Design review: an antibody Fv against a DUF1292 domain-containing protein from Bacillaceae

The surface covered by the binder was a patch of strands edged by a helix. Greasy side chains lay along the strands, a run of glutamates followed one of them and continued into a loop, and the helix added a lysine beside another glutamate. The target was a DUF1292 domain-containing protein from Bacillaceae, and the binder was an antibody Fv with a heavy and a light chain. The structures and the binding effects described here were all calculated; none was measured.

Target sequence: MSKPLELDGAKVLVFTKNDTTKLLMVFEEEEGSPREVPITALAIAEYDNDDRFYLFLCDKDWEVQADYLFDSVEESMHFAAKEFGIFEKEWSV

Starting design, heavy then light chain: VH: EVQLVQSGGGLVKPGGSLRLSCAASGITLSLFEMSWVRQAPGKGLEWVSVIYVSGSTDYADSVKGRFTISRDNSKNTLYLQMNSLRAEDTAVYYCARETLRRGGFRSFQYWGQGTLVTVSS VL: DIQMTQSPSSLSASVGDRVTITCRASQSIGKALNWYQQKPGKAPKLLIYAASNLKSGVPSRFSGSGSETEFTLTISSLHPDDFATYYCQQDDIFSPITFGQGTKVEIK

Structure prediction before any mutation:
Amino acid sequence: MSKPLELDGAKVLVFTKNDTTKLLMVFEEEEGSPREVPITALAIAEYDNDDRFYLFLCDKDWEVQADYLFDSVEESMHFAAKEFGIFEKEWSV
Amino acid sequence: EVQLVQSGGGLVKPGGSLRLSCAASGITLSLFEMSWVRQAPGKGLEWVSVIYVSGSTDYADSVKGRFTISRDNSKNTLYLQMNSLRAEDTAVYYCARETLRRGGFRSFQYWGQGTLVTVSS
Amino acid sequence: DIQMTQSPSSLSASVGDRVTITCRASQSIGKALNWYQQKPGKAPKLLIYAASNLKSGVPSRFSGSGSETEFTLTISSLHPDDFATYYCQQDDIFSPITFGQGTKVEIK
Repeated sequence: MSKPLELDGAKVLVFTKNDTTKLLMVFEEEEGSPREVPITALAIAEYDNDDRFYLFLCDKDWEVQADYLFDSVEESMHFAAKEFGIFEKEWSV
Repeated sequence: EVQLVQSGGGLVKPGGSLRLSCAASGITLSLFEMSWVRQAPGKGLEWVSVIYVSGSTDYADSVKGRFTISRDNSKNTLYLQMNSLRAEDTAVYYCARETLRRGGFRSFQYWGQGTLVTVSS
Repeated sequence: DIQMTQSPSSLSASVGDRVTITCRASQSIGKALNWYQQKPGKAPKLLIYAASNLKSGVPSRFSGSGSETEFTLTISSLHPDDFATYYCQQDDIFSPITFGQGTKVEIK
């Protein structure tokens, strides 16, 4: 099991399983031929001295492909539930 | 290649119902946010509804309670059920797919060809 | 809701002209702004995403700039194929999607 302690320099607070057999969505690159990057995990993280929280959309290698910024972990989790169907029980500390 | 092929539409009296279809090929619809966007004759674009990857939905206030967006994953098809139609619902209806890009930015990269709905006595 | 106001509503131009269309958001949207081209009887076509990124296959005479509340679409030298209606669209994740009212570019 690979627990992500830090992503893109931010401290990970909670995270989902990274399950390559269950895609959350597909991120598409514009440059060159269309490259599809499956999103397979989410994490919520914070930077030092920032009281806002990042929802990271990650690929199979825990590379951050996109992020959204929220005022609270609760708002981040509500967005994840609404957009991706990721509910409370799927988050780990 | 991604294609969105629309069907349904036509002439209907006020208070009537129609169901629009948008069949996708080249993508798995359930992995993307899908929207309906409409355009009244000679007017601009108006977002109508979205279905998220989760299956959750949102609606413009003007159609809430009358329109239902849905999808059938086994048929890779998006639907818009339109009930209690009004003259102001007369428009060309487009299905459109959001594309997520690096940085979390989204845009309507793929569109269906449009389906005309005319609500008239 | 976030209102998107385009100006001008229409313009007449000649082939070779530089055309500038502006879009103003009623509150900051960062760079979450897309531009579309639409010709009569056709679906909109994405030109620019995230304020300034040119969609693959779109001619380099199109460019976008701006952030927060003020955005610009520029056509550096108008071609016959560019006579169309242009829409901006905000994609702020906290707000319902809204479009500008459109800018019709007509041949002079």

Numbering ran sequentially along each chain. Binder residues are marked heavy or light, and all others belong to the target. In the starting model, heavy Leu31 and Phe32 (CDR-H1) lay on Val26, CDR-H2 followed Lys82 and Glu83, and the arginines of CDR-H3 faced Glu28, Glu29, Glu30 and Glu83. Light Ile93 and Phe94 (CDR-L3) covered Phe70. This was the first working design.

Trial 1. The edits were heavy Glu33Val + heavy Val53Thr. Glu33, in CDR-H1, sat near target Glu83, a clash of like charges. Val53, in CDR-H2, met Glu83 through a backbone-to-backbone hydrogen bond. Predicted binding was stronger, and the pair entered the working design. Val33 made only slight contact with Glu83, while the Thr53 side chain hydrogen-bonded to the backbone of Leu24 and Glu83. Relief from charge repulsion probably helped, though the two edits were not separated.

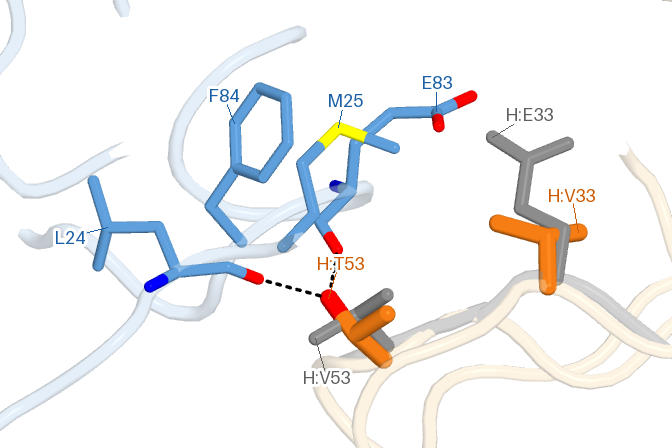
Close-up of heavy Val53Thr and heavy Glu33Val with target Leu24, Met25, Glu83 and Phe84; the old side chains are gray, the new ones orange and the target residues blue. These views use one predicted model apiece and draw its polar contacts as dashes; only those that persist from model to model count as bonds in the text.

Trial 2. The edits were heavy Arg102Leu + light Ser56Thr. Arg102, in CDR-H3, lay against target Phe27 and formed a salt bridge with Glu29; light Ser56, in CDR-L2, only grazed Glu30. The calculation disfavored the pair, and the working design stood. Leu102 kept the contact with Phe27 but, being uncharged, could not replace the salt bridge, a likely part of the loss. Light Thr56 had no lasting contact with the target.

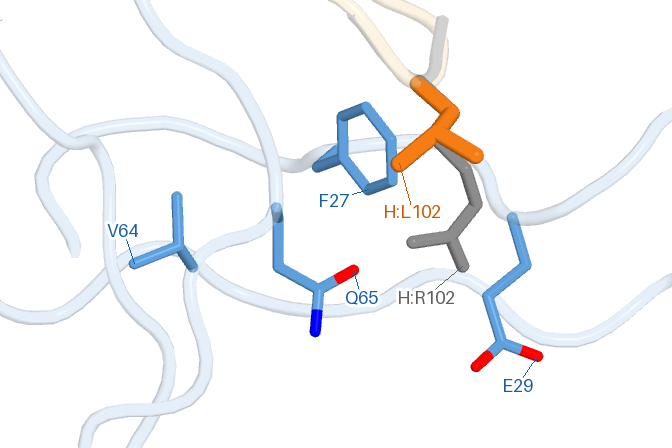
Close-up of heavy Arg102Leu with target Phe27, Glu29, Val64 and Gln65.

Trial 3. The edits were heavy Ser54Pro + heavy Ser56Glu, both in CDR-H2. Ser54 hydrogen-bonded to the backbone of target Lys82, paired backbone to backbone with Glu83 and touched Phe84. Ser56 also bonded to the Lys82 backbone and lay against that residue. The double edit ranked far lower in the prediction and was dropped. Pro54 touched Glu83, Phe84 and Gly85, and Glu56 still lay against Lys82, but the hydrogen bonds from both positions were gone. Proline's side chain has no polar group to restore them, which may explain part of the drop.

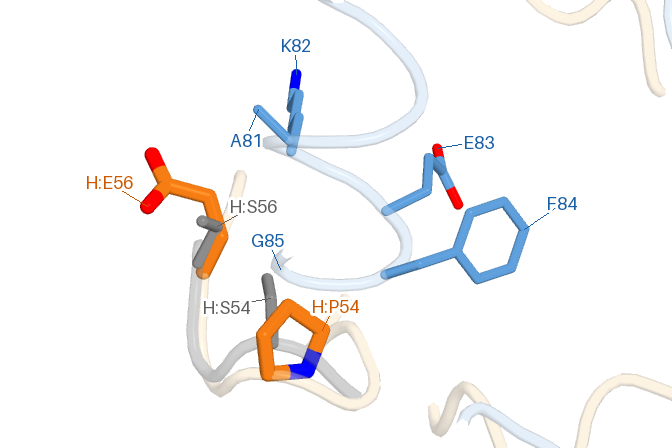
Close-up of heavy Ser54Pro and heavy Ser56Glu with target Ala81, Lys82, Glu83, Phe84 and Gly85.

Trial 4. The edits were heavy Tyr52Phe + light Tyr49Trp. Tyr52, in CDR-H2, lay across target Lys82 and Glu83; light Tyr49, a framework residue, had loose contact with Glu30 and Glu31. Predicted binding was essentially unchanged, so the working design was kept. Phe52 covered the same two residues, whereas light Trp49 held no steady contact. The hydroxyl of Tyr52 seemed dispensable, unless one edit masked the effect of the other.

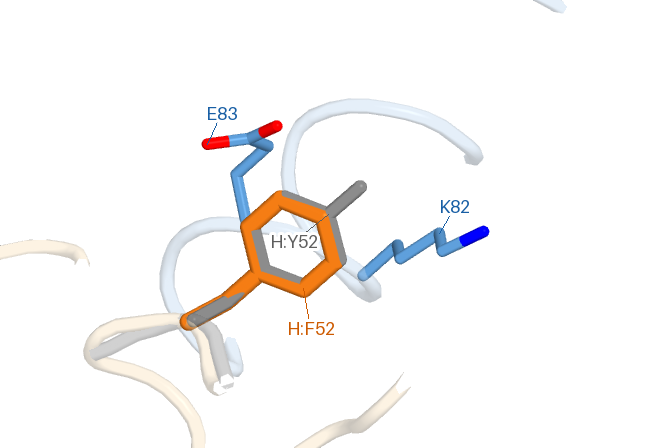
Close-up of heavy Tyr52Phe with target Lys82 and Glu83.

Trial 5. The edits were heavy Ser56Asn + heavy Arg101Tyr. Ser56 hydrogen-bonded to the backbone of target Lys82 and lay against it; Arg101, in CDR-H3, packed on Glu30 and formed a salt bridge with it. The calculation strongly favored the change, and both edits were carried forward. Asn56 reached the backbone of both Ala81 and Lys82, plausibly because its polar side chain is longer than serine's. Tyr101 touched Phe27 and Ala66 only lightly, so its share of the gain was unclear. Elsewhere, heavy Leu31 gained a backbone-to-backbone hydrogen bond with Val26 and heavy Leu100 reached Ala66, while heavy Gly104 lost its backbone bond to Tyr68.

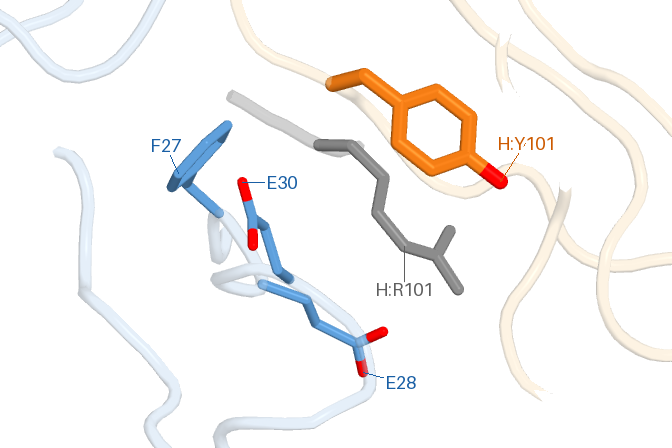
Close-up of heavy Arg101Tyr with target Phe27, Glu28 and Glu30.

Trial 6. The edits were heavy Leu100Ile + heavy Arg102His, both in CDR-H3. Leu100 was buried against target Met25, Phe27 and Ala66; Arg102 by now touched only Phe27. Predicted binding was much weaker, and the working design did not change. Ile100 lost Ala66, and His102 exchanged its contact with Phe27 for a hydrogen bond to the backbone of Gln65. Less nonpolar contact probably contributed, but the trial could not say which edit cost more.

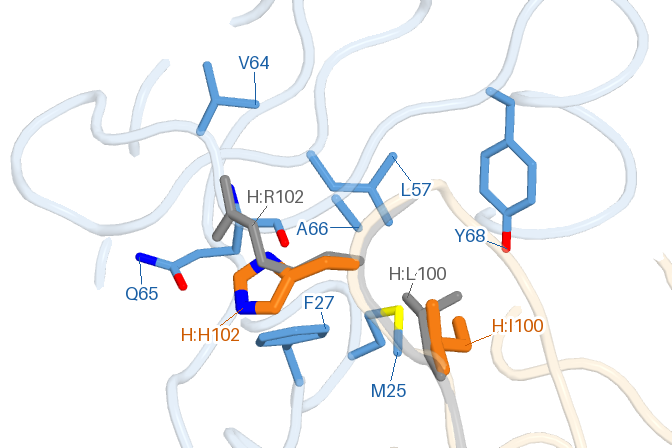
Close-up of heavy Leu100Ile and heavy Arg102His with target Met25, Phe27, Leu57, Val64, Gln65, Ala66 and Tyr68.

Trial 7. The edits were heavy Leu31Val + heavy Asp58Glu. Leu31, in CDR-H1, nestled against target Leu23, Met25 and Val26 and shared a backbone-to-backbone hydrogen bond with Val26; Asp58, in CDR-H2, was only loosely near Lys82. The pair ranked lower by prediction and was set aside. Val31 kept the hydrogen bond but lost Met25, as might be expected of a smaller side chain, and Glu58 stayed as loose as Asp58. New contacts elsewhere, including hydrogen bonds from heavy Gly104 and Arg106 to Tyr68, did not make up the difference.

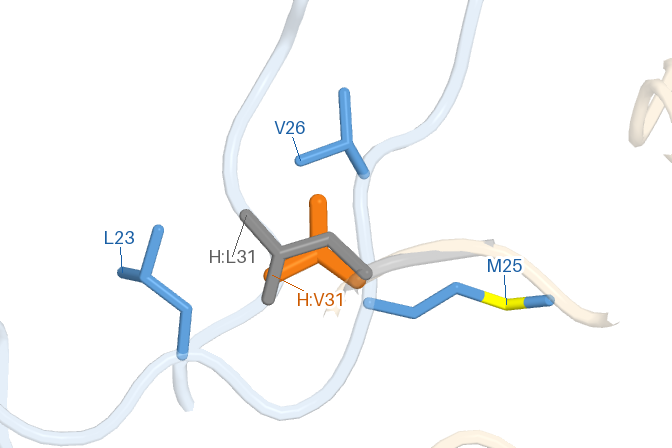
Close-up of heavy Leu31Val with target Leu23, Met25 and Val26.

Trial 8. The edits were heavy Arg97Tyr + heavy Arg106Glu, both in CDR-H3. Arg97 held target Glu28 in a salt bridge, and Arg106 did the same with Glu83. The calculation strongly disfavored this pair, leaving the working design in place. Tyr97 found no steady partner; Glu106 hydrogen-bonded to Tyr68 but sat close to Glu83, like charge against like. The modelled pose also shifted, and heavy Phe32 came away from Val26. Losing two positive charges on an acidic surface was the likeliest reason.

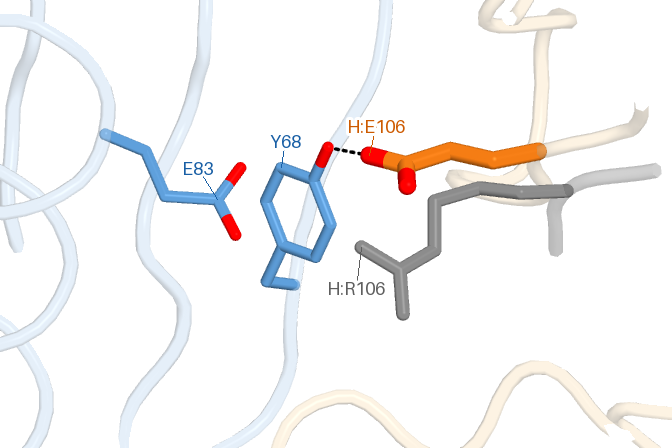
Close-up of heavy Arg106Glu with target Tyr68 and Glu83.

Trial 9. The edits were heavy Thr53Val + heavy Tyr101Arg, which restored the starting residues at both positions. Thr53 hydrogen-bonded to the backbone of target Leu24 and Glu83, while Tyr101 lightly touched Phe27 and Ala66. Predicted binding fell sharply, and the working design was retained. Val53 had only faint contact with Leu24, Met25 and Glu83, since its side chain cannot hydrogen-bond; that loss probably mattered. Arg101 brushed Phe27, Glu28 and Ala66 without a salt bridge.

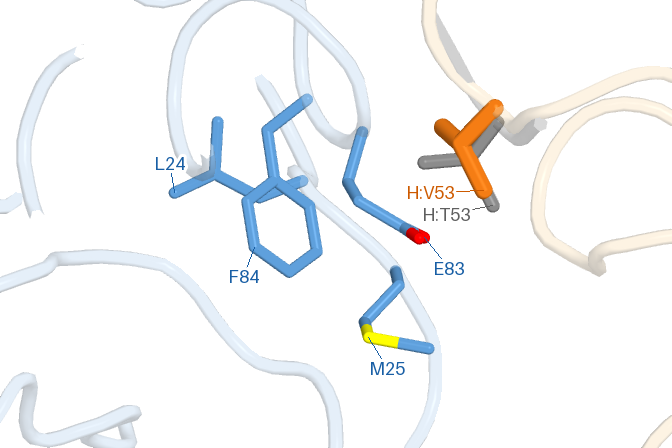
Close-up of heavy Thr53Val with target Leu24, Met25, Glu83 and Phe84.

Trial 10. The edits were heavy Tyr52His + heavy Leu100Phe. Tyr52 lay over target Lys82 and Glu83, and Leu100 over Met25, Phe27 and Ala66. The pair ranked far lower in the calculation and went no further. His52 kept both contacts and added a hydrogen bond to Glu83; Phe100 spread onto Leu57 and Tyr68 as well. Heavy Leu31 lost its backbone bond with Val26, but the contacts as a whole did not explain so large a drop.

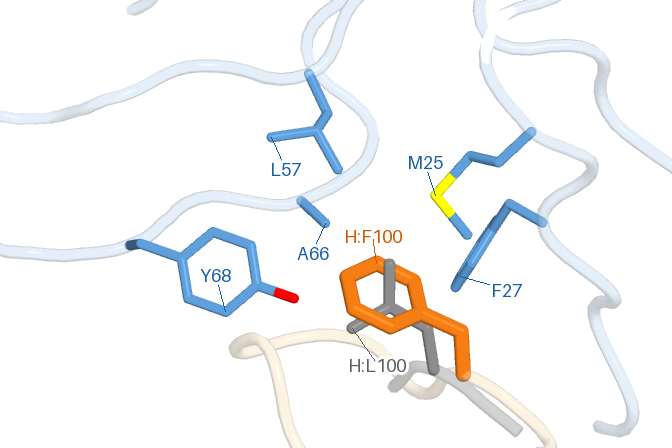
Close-up of heavy Leu100Phe with target Met25, Phe27, Leu57, Ala66 and Tyr68.

Trial 11. The edits were heavy Phe32Tyr + heavy Thr53Arg. Phe32, in CDR-H1, rested on target Val26 and Glu28; Thr53 hydrogen-bonded to the backbone of Leu24 and Glu83. Predicted binding was much weaker, and neither edit was kept. Arg53 gained a salt bridge with Glu83 and packed on Met25 and Phe84, while Tyr32 formed a hydrogen bond with Glu28 but left Val26. The bulk of Arg53 may have disturbed its surroundings: heavy Asn56 lost its bond to the Ala81 backbone, and heavy Leu31 its bond with Val26.

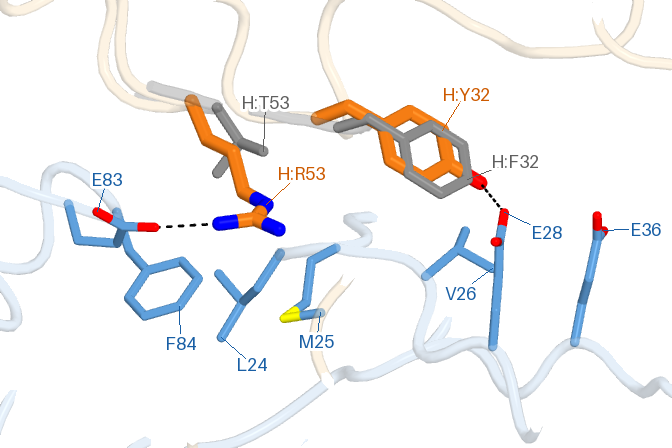
Close-up of heavy Thr53Arg and heavy Phe32Tyr with target Leu24, Met25, Val26, Glu28, Glu36, Glu83 and Phe84.

Trial 12. The edits were heavy Arg106Tyr + light Ser56Val. Arg106 formed its salt bridge with target Glu83, and light Ser56 just reached Glu31. The calculation placed the result far below the working design, which remained unchanged. Tyr106 turned to Met25, and light Val56 lay against Glu31. An uncharged tyrosine could not keep the salt bridge, a probable cause of the loss.

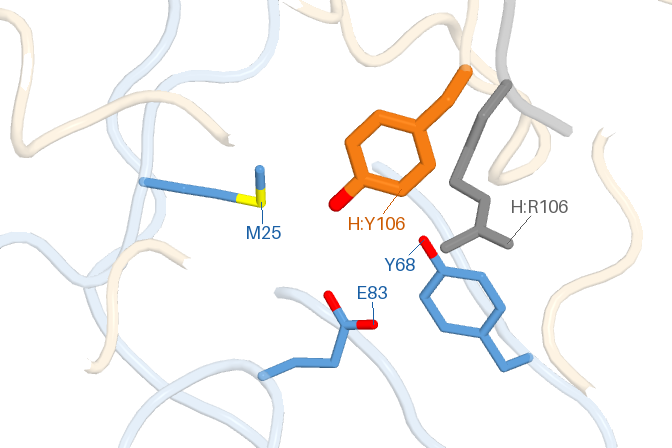
Close-up of heavy Arg106Tyr with target Met25, Tyr68 and Glu83.

Trial 13. The edits were heavy Thr99Lys + light Ser56Arg. Thr99, in CDR-H3, scarcely met target Glu28, and light Ser56 had a similarly thin contact with Glu31. Predicted binding was stronger, and both edits joined the working design. Lys99 formed a salt bridge with Glu30 and a side-chain hydrogen bond to the backbone of Glu28; light Arg56 stayed loose near Glu30 and Gly32. Added positive charge suited this acidic stretch, probably mostly through Lys99, given its firmer contacts.

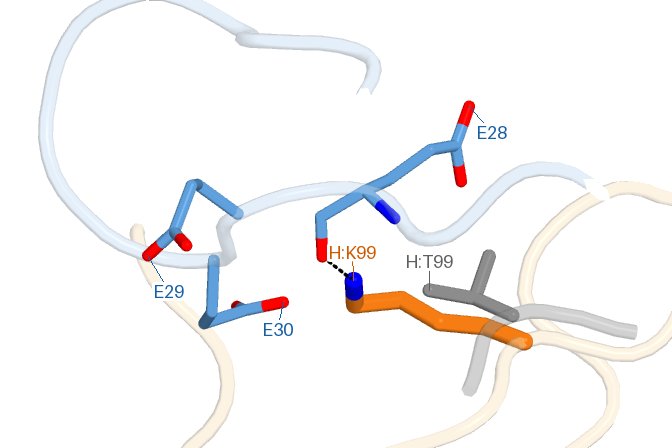
Close-up of heavy Thr99Lys with target Glu28, Glu29 and Glu30.

Trial 14. The edits were heavy Tyr52His + heavy Tyr101Leu. Tyr52 covered target Lys82 and Glu83, and Tyr101 now packed on Glu30. This pair was strongly disfavored by the calculation, so the working design held. His52 hydrogen-bonded to Glu83 but lost Lys82, and Leu101 had only weak contact with Phe27 and Glu30. The smaller ring of histidine probably covered less of the helix, though Leu101 may have shared the blame.

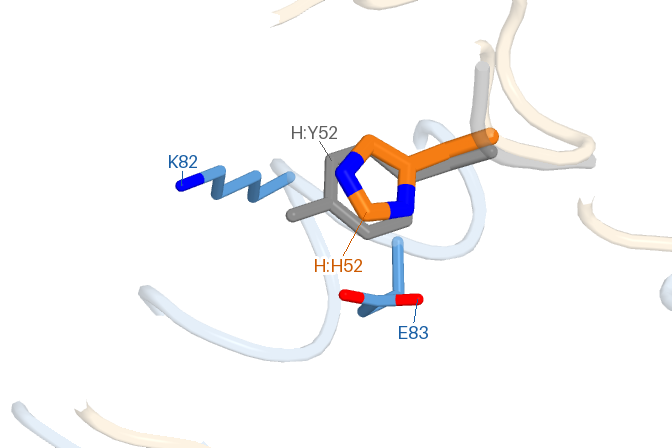
Close-up of heavy Tyr52His with target Lys82 and Glu83.

Trial 15. The edits were heavy Tyr52Ile + heavy Asn56Ser. Tyr52 again spanned target Lys82 and Glu83, and Asn56 hydrogen-bonded to the backbone of Ala81 and Lys82. Predicted binding was far weaker, and the edits were rejected. Ile52 touched only Glu83, and Ser56 had no steady contact. Nearby, heavy Ser54 lost its hydrogen bonds to Lys82 and Glu83, and heavy Thr53 its bond to the Glu83 backbone. Ser56, with its shorter side chain, probably could not hold the helix as Asn56 had.

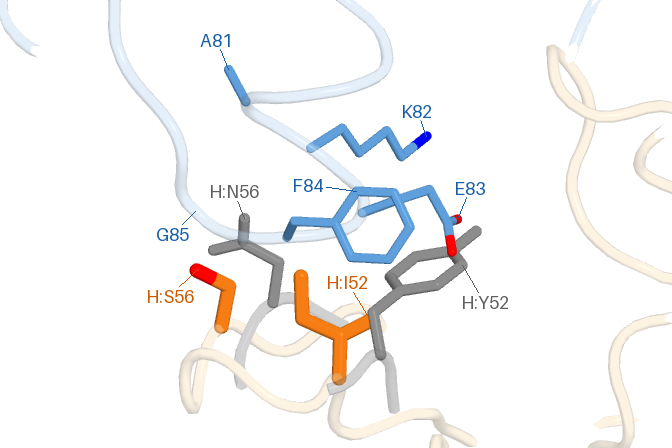
Close-up of heavy Tyr52Ile and heavy Asn56Ser with target Ala81, Lys82, Glu83, Phe84 and Gly85.

The best design overall was the working design from trial 13, with heavy Glu33Val, Val53Thr, Ser56Asn, Thr99Lys and Arg101Tyr, and light Ser56Arg. It was predicted to bind far more strongly than the starting design, with a confidently modelled interface.

Final design, heavy then light chain: VH: EVQLVQSGGGLVKPGGSLRLSCAASGITLSLFVMSWVRQAPGKGLEWVSVIYTSGNTDYADSVKGRFTISRDNSKNTLYLQMNSLRAEDTAVYYCAREKLYRGGFRSFQYWGQGTLVTVSS VL: DIQMTQSPSSLSASVGDRVTITCRASQSIGKALNWYQQKPGKAPKLLIYAASNLKRGVPSRFSGSGSETEFTLTISSLHPDDFATYYCQQDDIFSPITFGQGTKVEIK

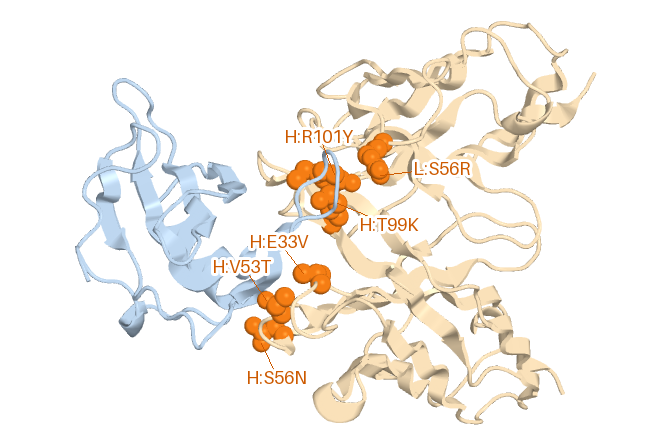
The whole final complex, with the target pale blue, the binder pale orange and the side chains that differ from the start shown as orange spheres.

What this target wanted from a binder, as far as the predictions went, was a greasy center, positive charge around it and a polar grip on the helix. At the center, they favored leucine at heavy 100, over Met25, Phe27, Ala66 and Tyr68; isoleucine and phenylalanine both appeared in much weaker pairs. Leucine at heavy 31 and phenylalanine at heavy 32 also looked worth keeping, though each was tested only alongside another edit.

Against the glutamates, the predictions favored arginine at heavy 97, 102 and 106, and lysine at heavy 99. Glutamate or tyrosine at heavy 106 came with large losses, and acidic side chains near Glu83 were best avoided. Heavy 101 was the exception: tyrosine there did well without a salt bridge.

Along the helix, small polar side chains were favored: threonine at heavy 53, serine at heavy 54 and asparagine at heavy 56. Valine or arginine at 53, proline at 54, and glutamate or a return to serine at 56 all belonged to pairs that ranked far lower. Heavy 52 called for a large aromatic ring, tyrosine or phenylalanine, rather than histidine or isoleucine.

The light chain remained less certain. Ile93 and Phe94 covered Phe70 but were never varied, and Arg56 was never tested apart from heavy Lys99. Because every trial joined two edits, these preferences are best read as strong hints about positions, not as separate verdicts on single residues.